User: Which surface of the target, a winged helix-turn-helix DNA-binding domain protein from unclassified Caudoviricetes, does this 80-residue minibinder cover?

Target: MAKVNGDGGSCLTQRIRRYIIKVNRVVDIDELDAVFDDRRRAISVALGYVVTHRGVVRVGRGEYAPDGKYYSVESVSSKIRSALTIGKEVSSSELMSIAGIEKAALFFKITQLRKDGLKIFSMRDVESGETIYMRVKK

Starting binder: MSLDEQVVERMARIVDLLEQLMGPGAGRESIENMPDGPDRDQLIEAYDNVQEAYASGDLEALIDALDDMIAVLERVIASQ

Advisor: It covers mainly the strands around the target's Phe121, Met123 and Met134 and nearby loops, using its first and third helices. All structures and binding effects here are computed and would need testing by experiment.

User: For the first trial, are Asp16Lys, Tyr47Phe, Val50Ile and Tyr54Leu in the binder a good or bad idea?

Advisor: Bad; predicted binding drops sharply, and no reliable pose emerges. The substitutions remove groups that form a salt bridge to the target's Lys137 and hydrogen bonds to its Ser122 backbone and Glu89, but none can be blamed individually.

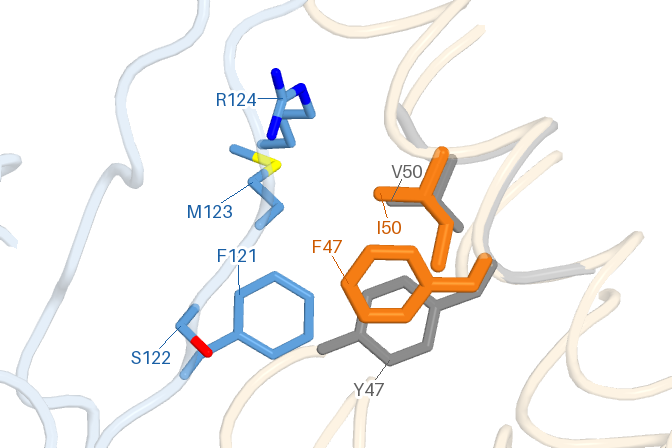
Tyr47Phe and Val50Ile are overlaid on the earlier pose near target Phe121, Ser122 and Met123, with old side chains gray, new ones orange and target residues blue. The close-ups each come from a single predicted structure, whose polar contacts are dashed; only those that persist from model to model count as bonds in the text.

User: Is binding impaired by Ile14Leu?

Advisor: Yes, in the prediction. Ile14, in the first helix, rests against the target's Phe121, whereas leucine only grazes it, and the binder's Tyr47 also loses touch with that ring. Both isomers are hydrophobic, so shape probably matters.

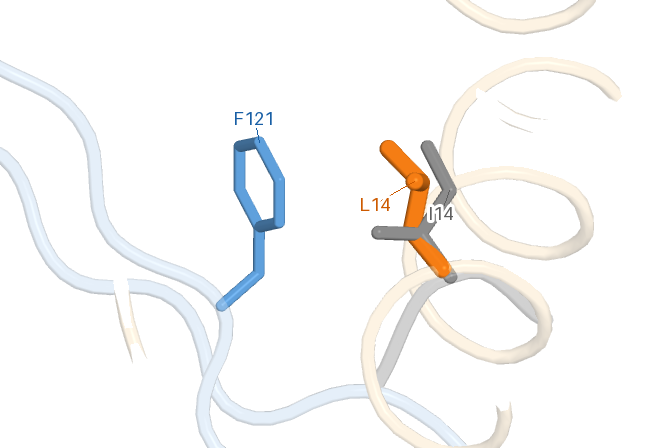
Ile14Leu is shown beside target Phe121.

User: Determine whether binding rises after Gln51Glu.

Advisor: Yes, it is predicted to rise. In the third helix, glutamate keeps glutamine's packing against the target's Met123 and Arg124 and its hydrogen bond to the Arg124 backbone. It adds a salt bridge to that arginine, the likely source of the gain. This becomes the running best.

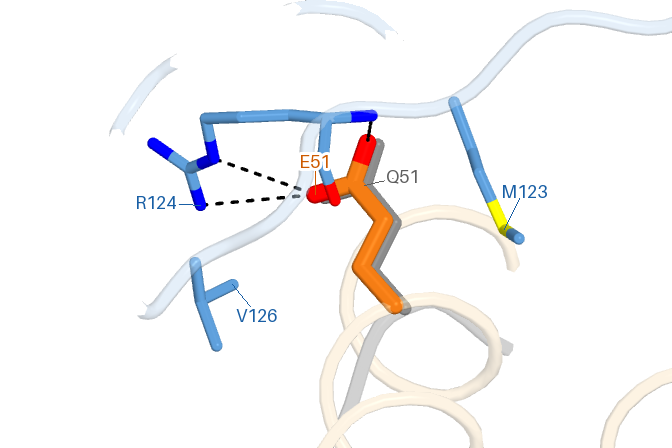
Gln51Glu is shown with target Met123, Arg124 and Val126.

User: Should I prioritize Ala12Thr when choosing binders to make?

Advisor: No, predicted binding falls. Ala12 nestles against the target's Val136 and Lys137, but threonine keeps only Val136, and the binder's Asp16 loses its salt bridge to Lys137. A branched side chain may fit this part of the first helix poorly.

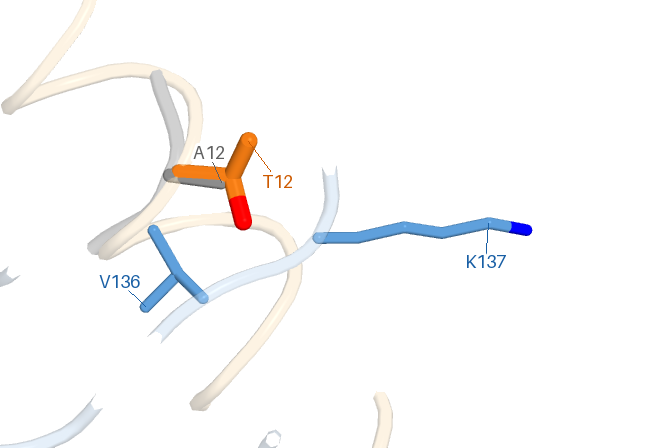
Ala12Thr is shown with target Val136 and Lys137.

User: State whether Val8Ile is favourable or unfavourable.

Advisor: Neither; it looks neutral in the model. The longer side chain keeps the target's Val136 and reaches Gly87, while the binder's Val15 slips off Val136. Gains and losses may cancel, and the running best is unchanged.

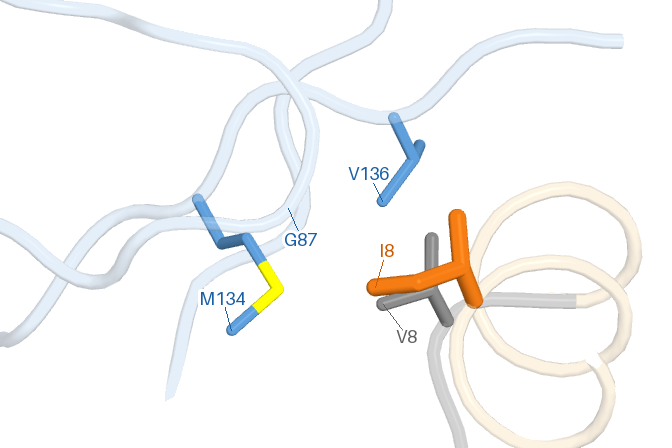
Val8Ile is shown with target Gly87, Met134 and Val136.

User: With Met11Tyr, Glu29Asp, Glu51Gln and Tyr54Pro, would the complex be more or less stable?

Advisor: Much less stable, by prediction, with no dependable pose. Tyrosine adds bulk against the target's Phe121 and Met134, glutamine gives up the Arg124 salt bridge, and proline could disrupt the binder's third helix. Any might contribute.

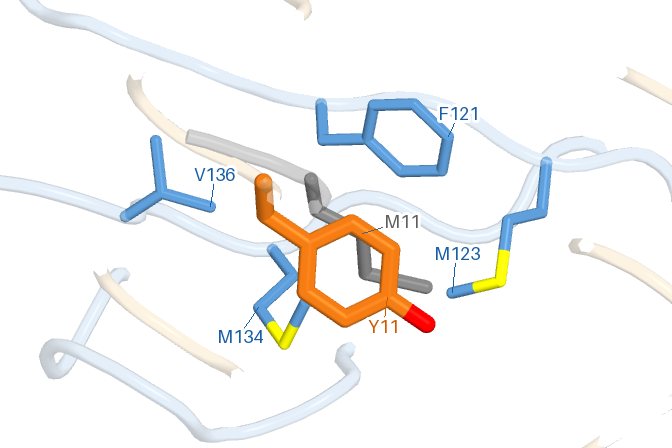
Met11Tyr is shown with target Phe121, Met123, Met134 and Val136.

User: Is Ala12Asn a good or bad idea?

Advisor: Bad; modelled binding drops. Asparagine still touches the target's Val136 and Lys137, but the binder's Val15, Asp16 and Glu19 each lose a contact. As with threonine, a side chain larger than alanine seems to unsettle the first helix's fit.

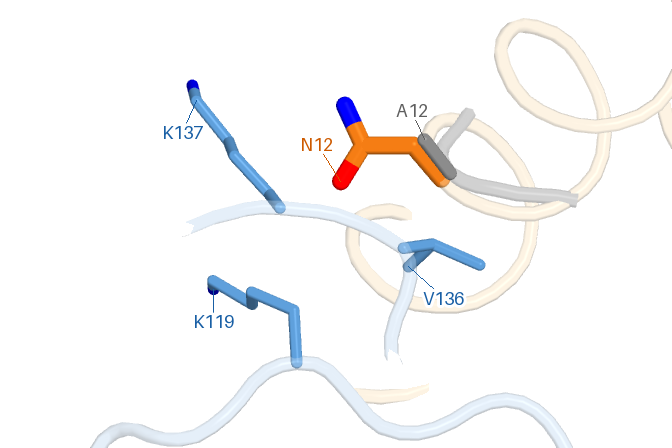
Ala12Asn is shown with target Lys119, Val136 and Lys137.

User: Do Glu29His, Asp48Ser, Glu51Leu and Tyr54Gln together impair binding?

Advisor: Yes, severely, according to the prediction. Leu51 still lies against the target's Met123 and Arg124 but cannot form the salt bridge or hydrogen bond. Gln54 keeps a hydrogen bond to the target's Glu89 with less packing. These losses are plausible causes, though none is isolated.

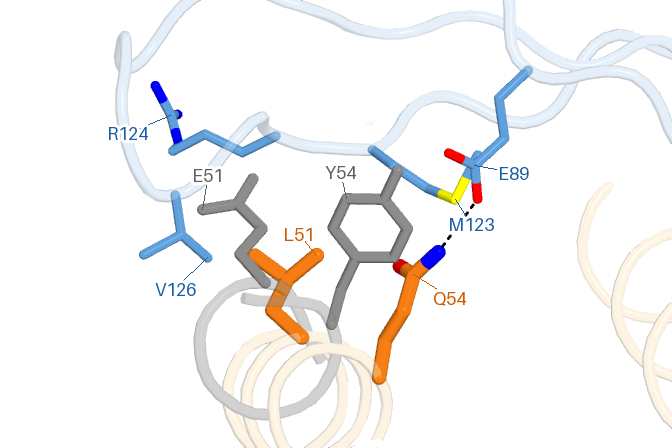
Glu51Leu and Tyr54Gln are shown with target Glu89, Met123 and Arg124.

User: Determine whether binding rises after Asp16Gln.

Advisor: No, predicted binding stays flat, so the running best stands. The salt bridge to the target's Lys137 disappears, and glutamine finds no lasting partner. That bridge apparently contributes little, so its loss alone is unlikely to explain the results at position 12.

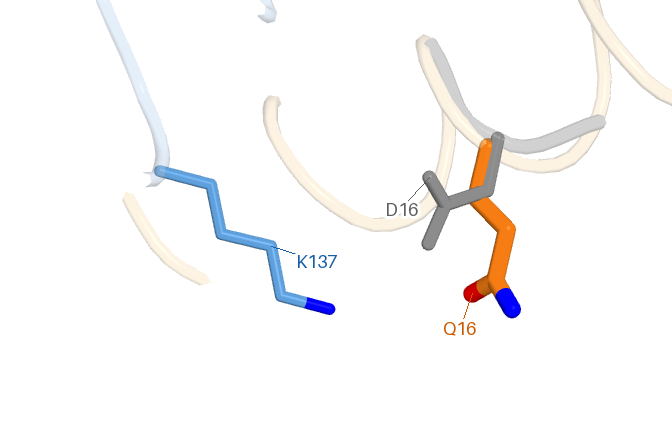
Asp16Gln is shown beside target Lys137.

User: Should I prioritize a binder with Ile14Leu, Glu19Trp, Ala26Leu and Glu29Asp?

Advisor: No, computed binding falls steeply. Trp19 and Leu26 both reach the target's Arg114, but the salt bridge from position 19 to Lys119 is gone, and the shorter Asp29 leaves the target's Phe107. Ile14Leu is already unfavourable alone, and the others' shares are unclear.

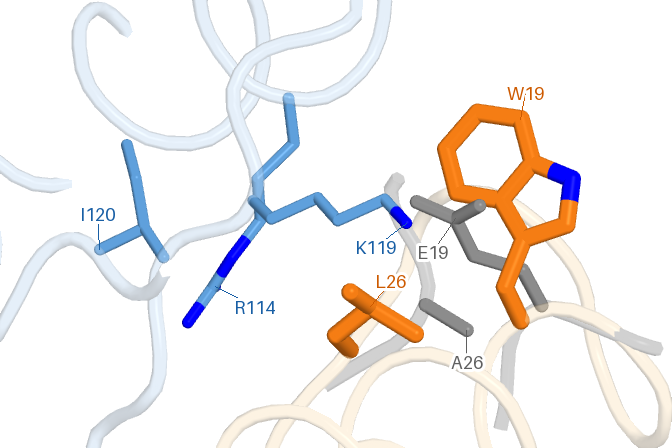
Glu19Trp and Ala26Leu are shown with target Arg114, Lys119 and Ile120.

User: State whether combining Met1Pro, Val8Ile, Ile14Val and Tyr54Arg is favourable or unfavourable.

Advisor: Favourable in the prediction, and all four enter the running best. Arg54 keeps tyrosine's contact with the target's Met123 and replaces a hydrogen bond to Glu89 with salt bridges to Glu89 and Asp125. The binder's Glu52 and Ala55 also settle against the target's Val126. Val14 stays on Phe121, Ile8 reaches Gly87, and Pro1 has no stable contact. Arginine suits the acidic site, but this trial cannot separate its contribution.

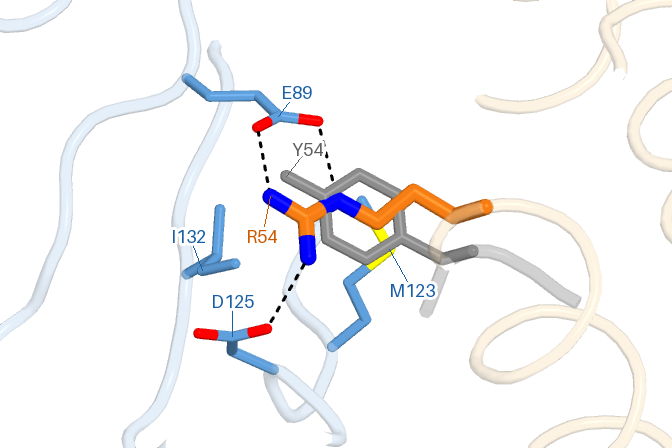
Tyr54Arg is shown with target Glu89, Met123 and Asp125.

User: Would Glu29Met, Glu51Leu, Glu52Met and Arg54Tyr make the complex more or less stable?

Advisor: Far less stable, as modelled. The third helix loses its salt bridges to the target's Arg124, Glu89 and Asp125, along with its hold on Val126. Tyr54 restores a hydrogen bond to Glu89, which apparently cannot make up for the combined losses.

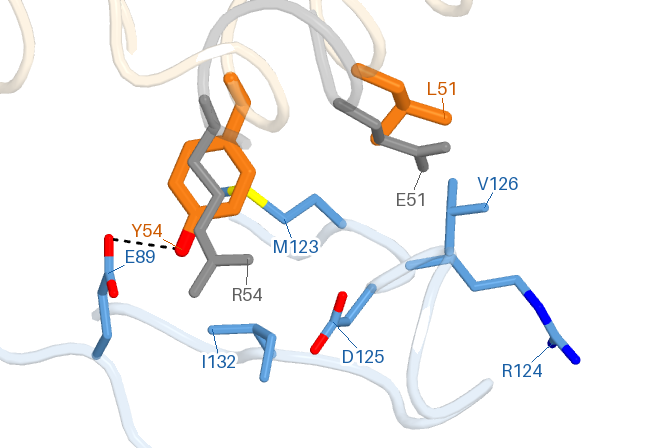
Arg54Tyr and Glu51Leu are shown with target Glu89, Met123, Arg124 and Asp125.

User: Are Pro24Glu, Gly27Val, Arg54Leu and Leu66Phe a good or bad idea?

Advisor: Bad; predicted binding plunges, and the binder has no convincing placement. Leucine cannot pair with the target's Glu89 and Asp125. Replacing proline and glycine may also reshape the binder loop near the target's Lys115 and Ser122, so the cause remains open.

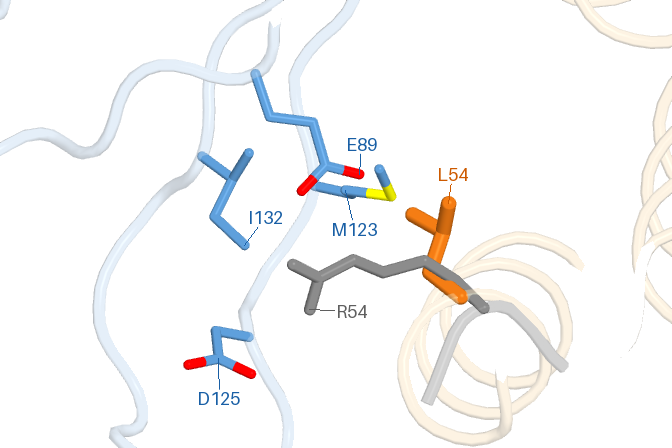
Arg54Leu is overlaid on the earlier pose near target Glu89, Met123 and Asp125.

User: Is binding impaired by Arg54Glu alone?

Advisor: Yes, heavily in the prediction, which yields no trustworthy pose. A negative charge replaces the positive one that bridged the target's Glu89 and Asp125, probably turning attraction into repulsion.

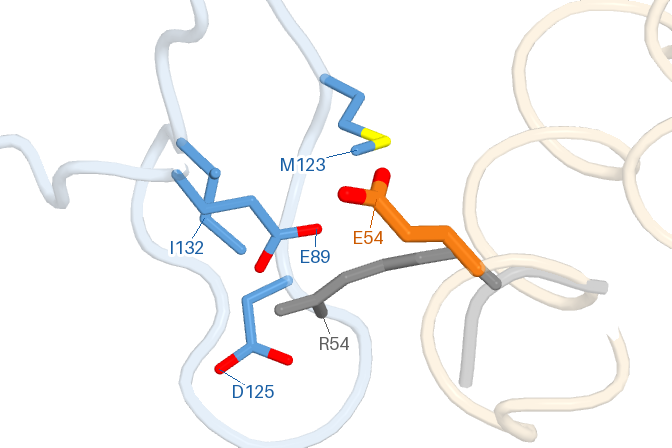
Arg54Glu is overlaid on the earlier pose near target Glu89, Met123 and Asp125.

User: Determine whether binding rises after Arg54Trp.

Advisor: No, it is expected to fall, though less than with glutamate. Tryptophan lies against the target's Glu89, Met123 and Met134, but the salt bridges vanish and the third helix leaves Val126. Together these substitutions suggest that positive charge serves this site better than bulk.

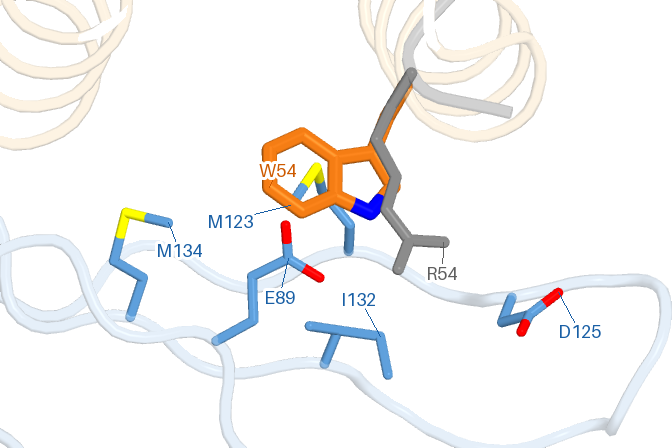
Arg54Trp is shown with target Glu89, Met123, Asp125 and Met134.

User: Should I prioritize Gly25Gln?

Advisor: There is no particular reason to; predicted binding is about the same. This loop glycine only brushes the target's Thr111 and Arg114, while glutamine leans on Phe107 and Thr111. The added contact brings no clear gain and is not carried forward.

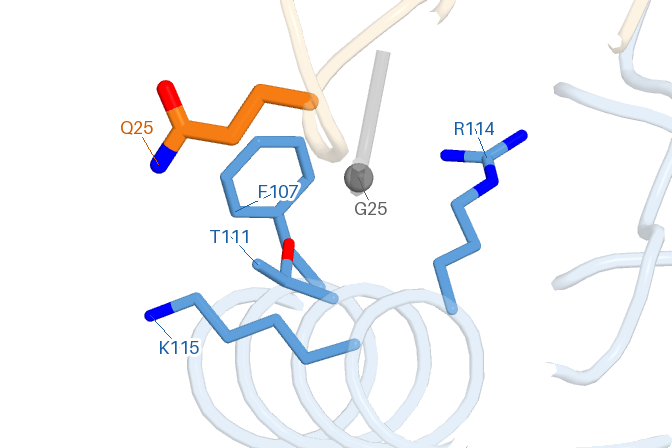
Gly25Gln is shown with target Phe107, Thr111 and Arg114.

User: State whether Met11Lys is favourable or unfavourable.

Advisor: Favourable, the model predicts, and it joins the running best. Lysine keeps methionine's contact with the target's Phe121 and trades Val136 for Met134. The binder's Arg28 now meets Met123, and its Leu66 meets Phe121. Lysine's long hydrocarbon stem can cover nonpolar surface, so improved packing may be the reason; no salt bridge appears for its charged tip.

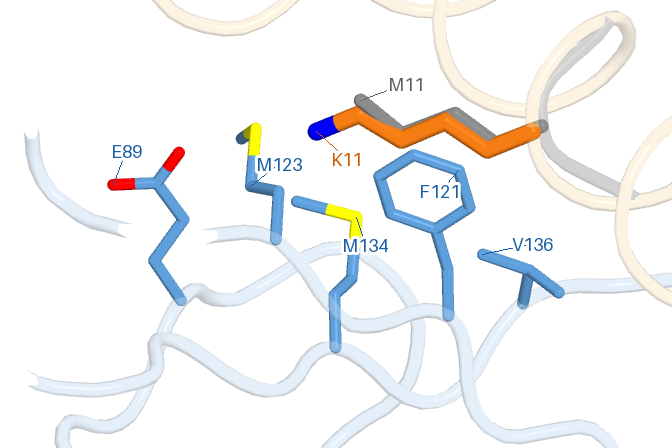
Met11Lys is shown with target Glu89, Phe121, Met134 and Val136.

User: With Arg28Lys, Glu29Ala, Tyr47Thr and Glu51Ala, would the complex be more or less stable?

Advisor: About equally stable in the prediction, so the running best stays. Lys28 and Ala29 keep contact with the target's Met123 and Phe107, respectively. Yet Thr47 loses tyrosine's contacts, and Ala51 touches Arg124 without bonding to it. Removing Arg28 may ease repulsion from the target's Arg124, but the contacts do not fully explain this tolerance.

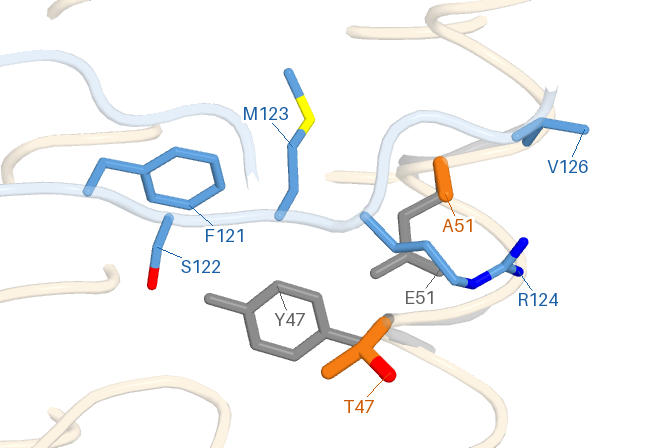
Glu51Ala and Tyr47Thr are shown with target Phe121, Ser122, Met123 and Arg124.

User: Is Tyr47Ser a good or bad idea?

Advisor: Neither, really; predicted binding holds steady, and it is not kept. Serine gives up packing on the target's Phe121 and Met123 and the hydrogen bond to Ser122's backbone. The binder's Glu29 bonds to Ser122 instead, perhaps compensating. Even a well-connected residue can be replaceable.

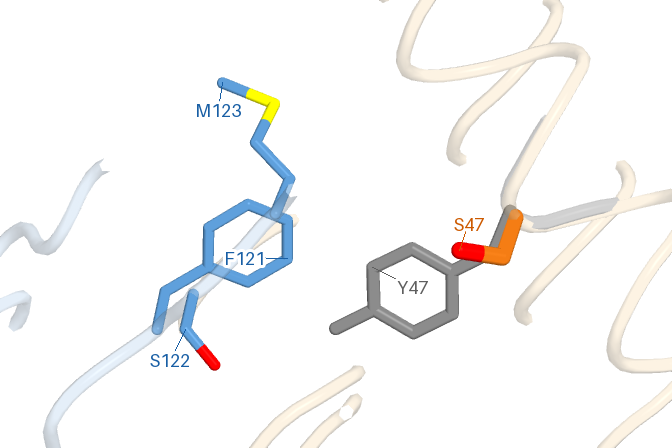
Tyr47Ser is shown with target Phe121, Ser122 and Met123.

User: Which design comes out best overall?

Advisor: The one carrying Met1Pro, Val8Ile, Met11Lys, Ile14Val, Gln51Glu and Tyr54Arg. It is predicted to bind far better than the start, with a confidently modelled interface.

Final binder: PSLDEQVIERKARVVDLLEQLMGPGAGRESIENMPDGPDRDQLIEAYDNVEEARASGDLEALIDALDDMIAVLERVIASQ

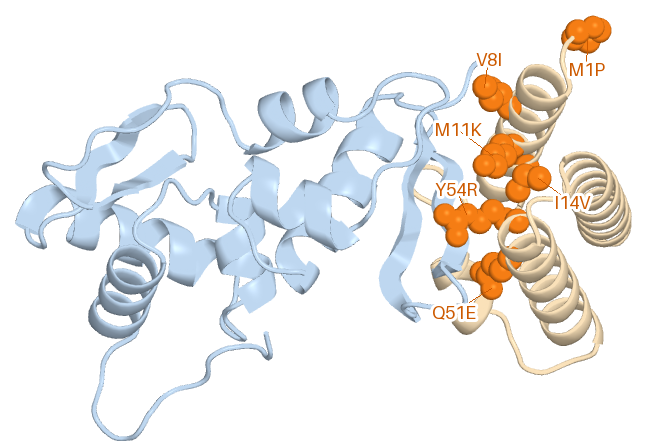
The final complex is shown with the target pale blue, the binder pale orange and side chains that differ from the start as orange spheres.

User: What does this target want from a binder?

Advisor: The predictions favor close packing over the target's Phe121, Met123, Met134 and Val136, bordered by complementary charges. The clearest preference is arginine at binder position 54, facing the target's Glu89 and Asp125. Glutamate at 51, facing Arg124, improves on glutamine, although alanine is tolerated alongside other substitutions.

In the binder's first helix, they favor lysine over methionine at 11, a small alanine at 12, and valine or isoleucine at 14 against Phe121. Valine and isoleucine both suit position 8. Asp16 and Tyr47 look replaceable, and extra contact from position 25 adds little.

The predictions argue against a negative charge or tryptophan at 54, threonine or asparagine at 12, and leucine at 14. They also discourage stripping the charges from 51 and 54 together.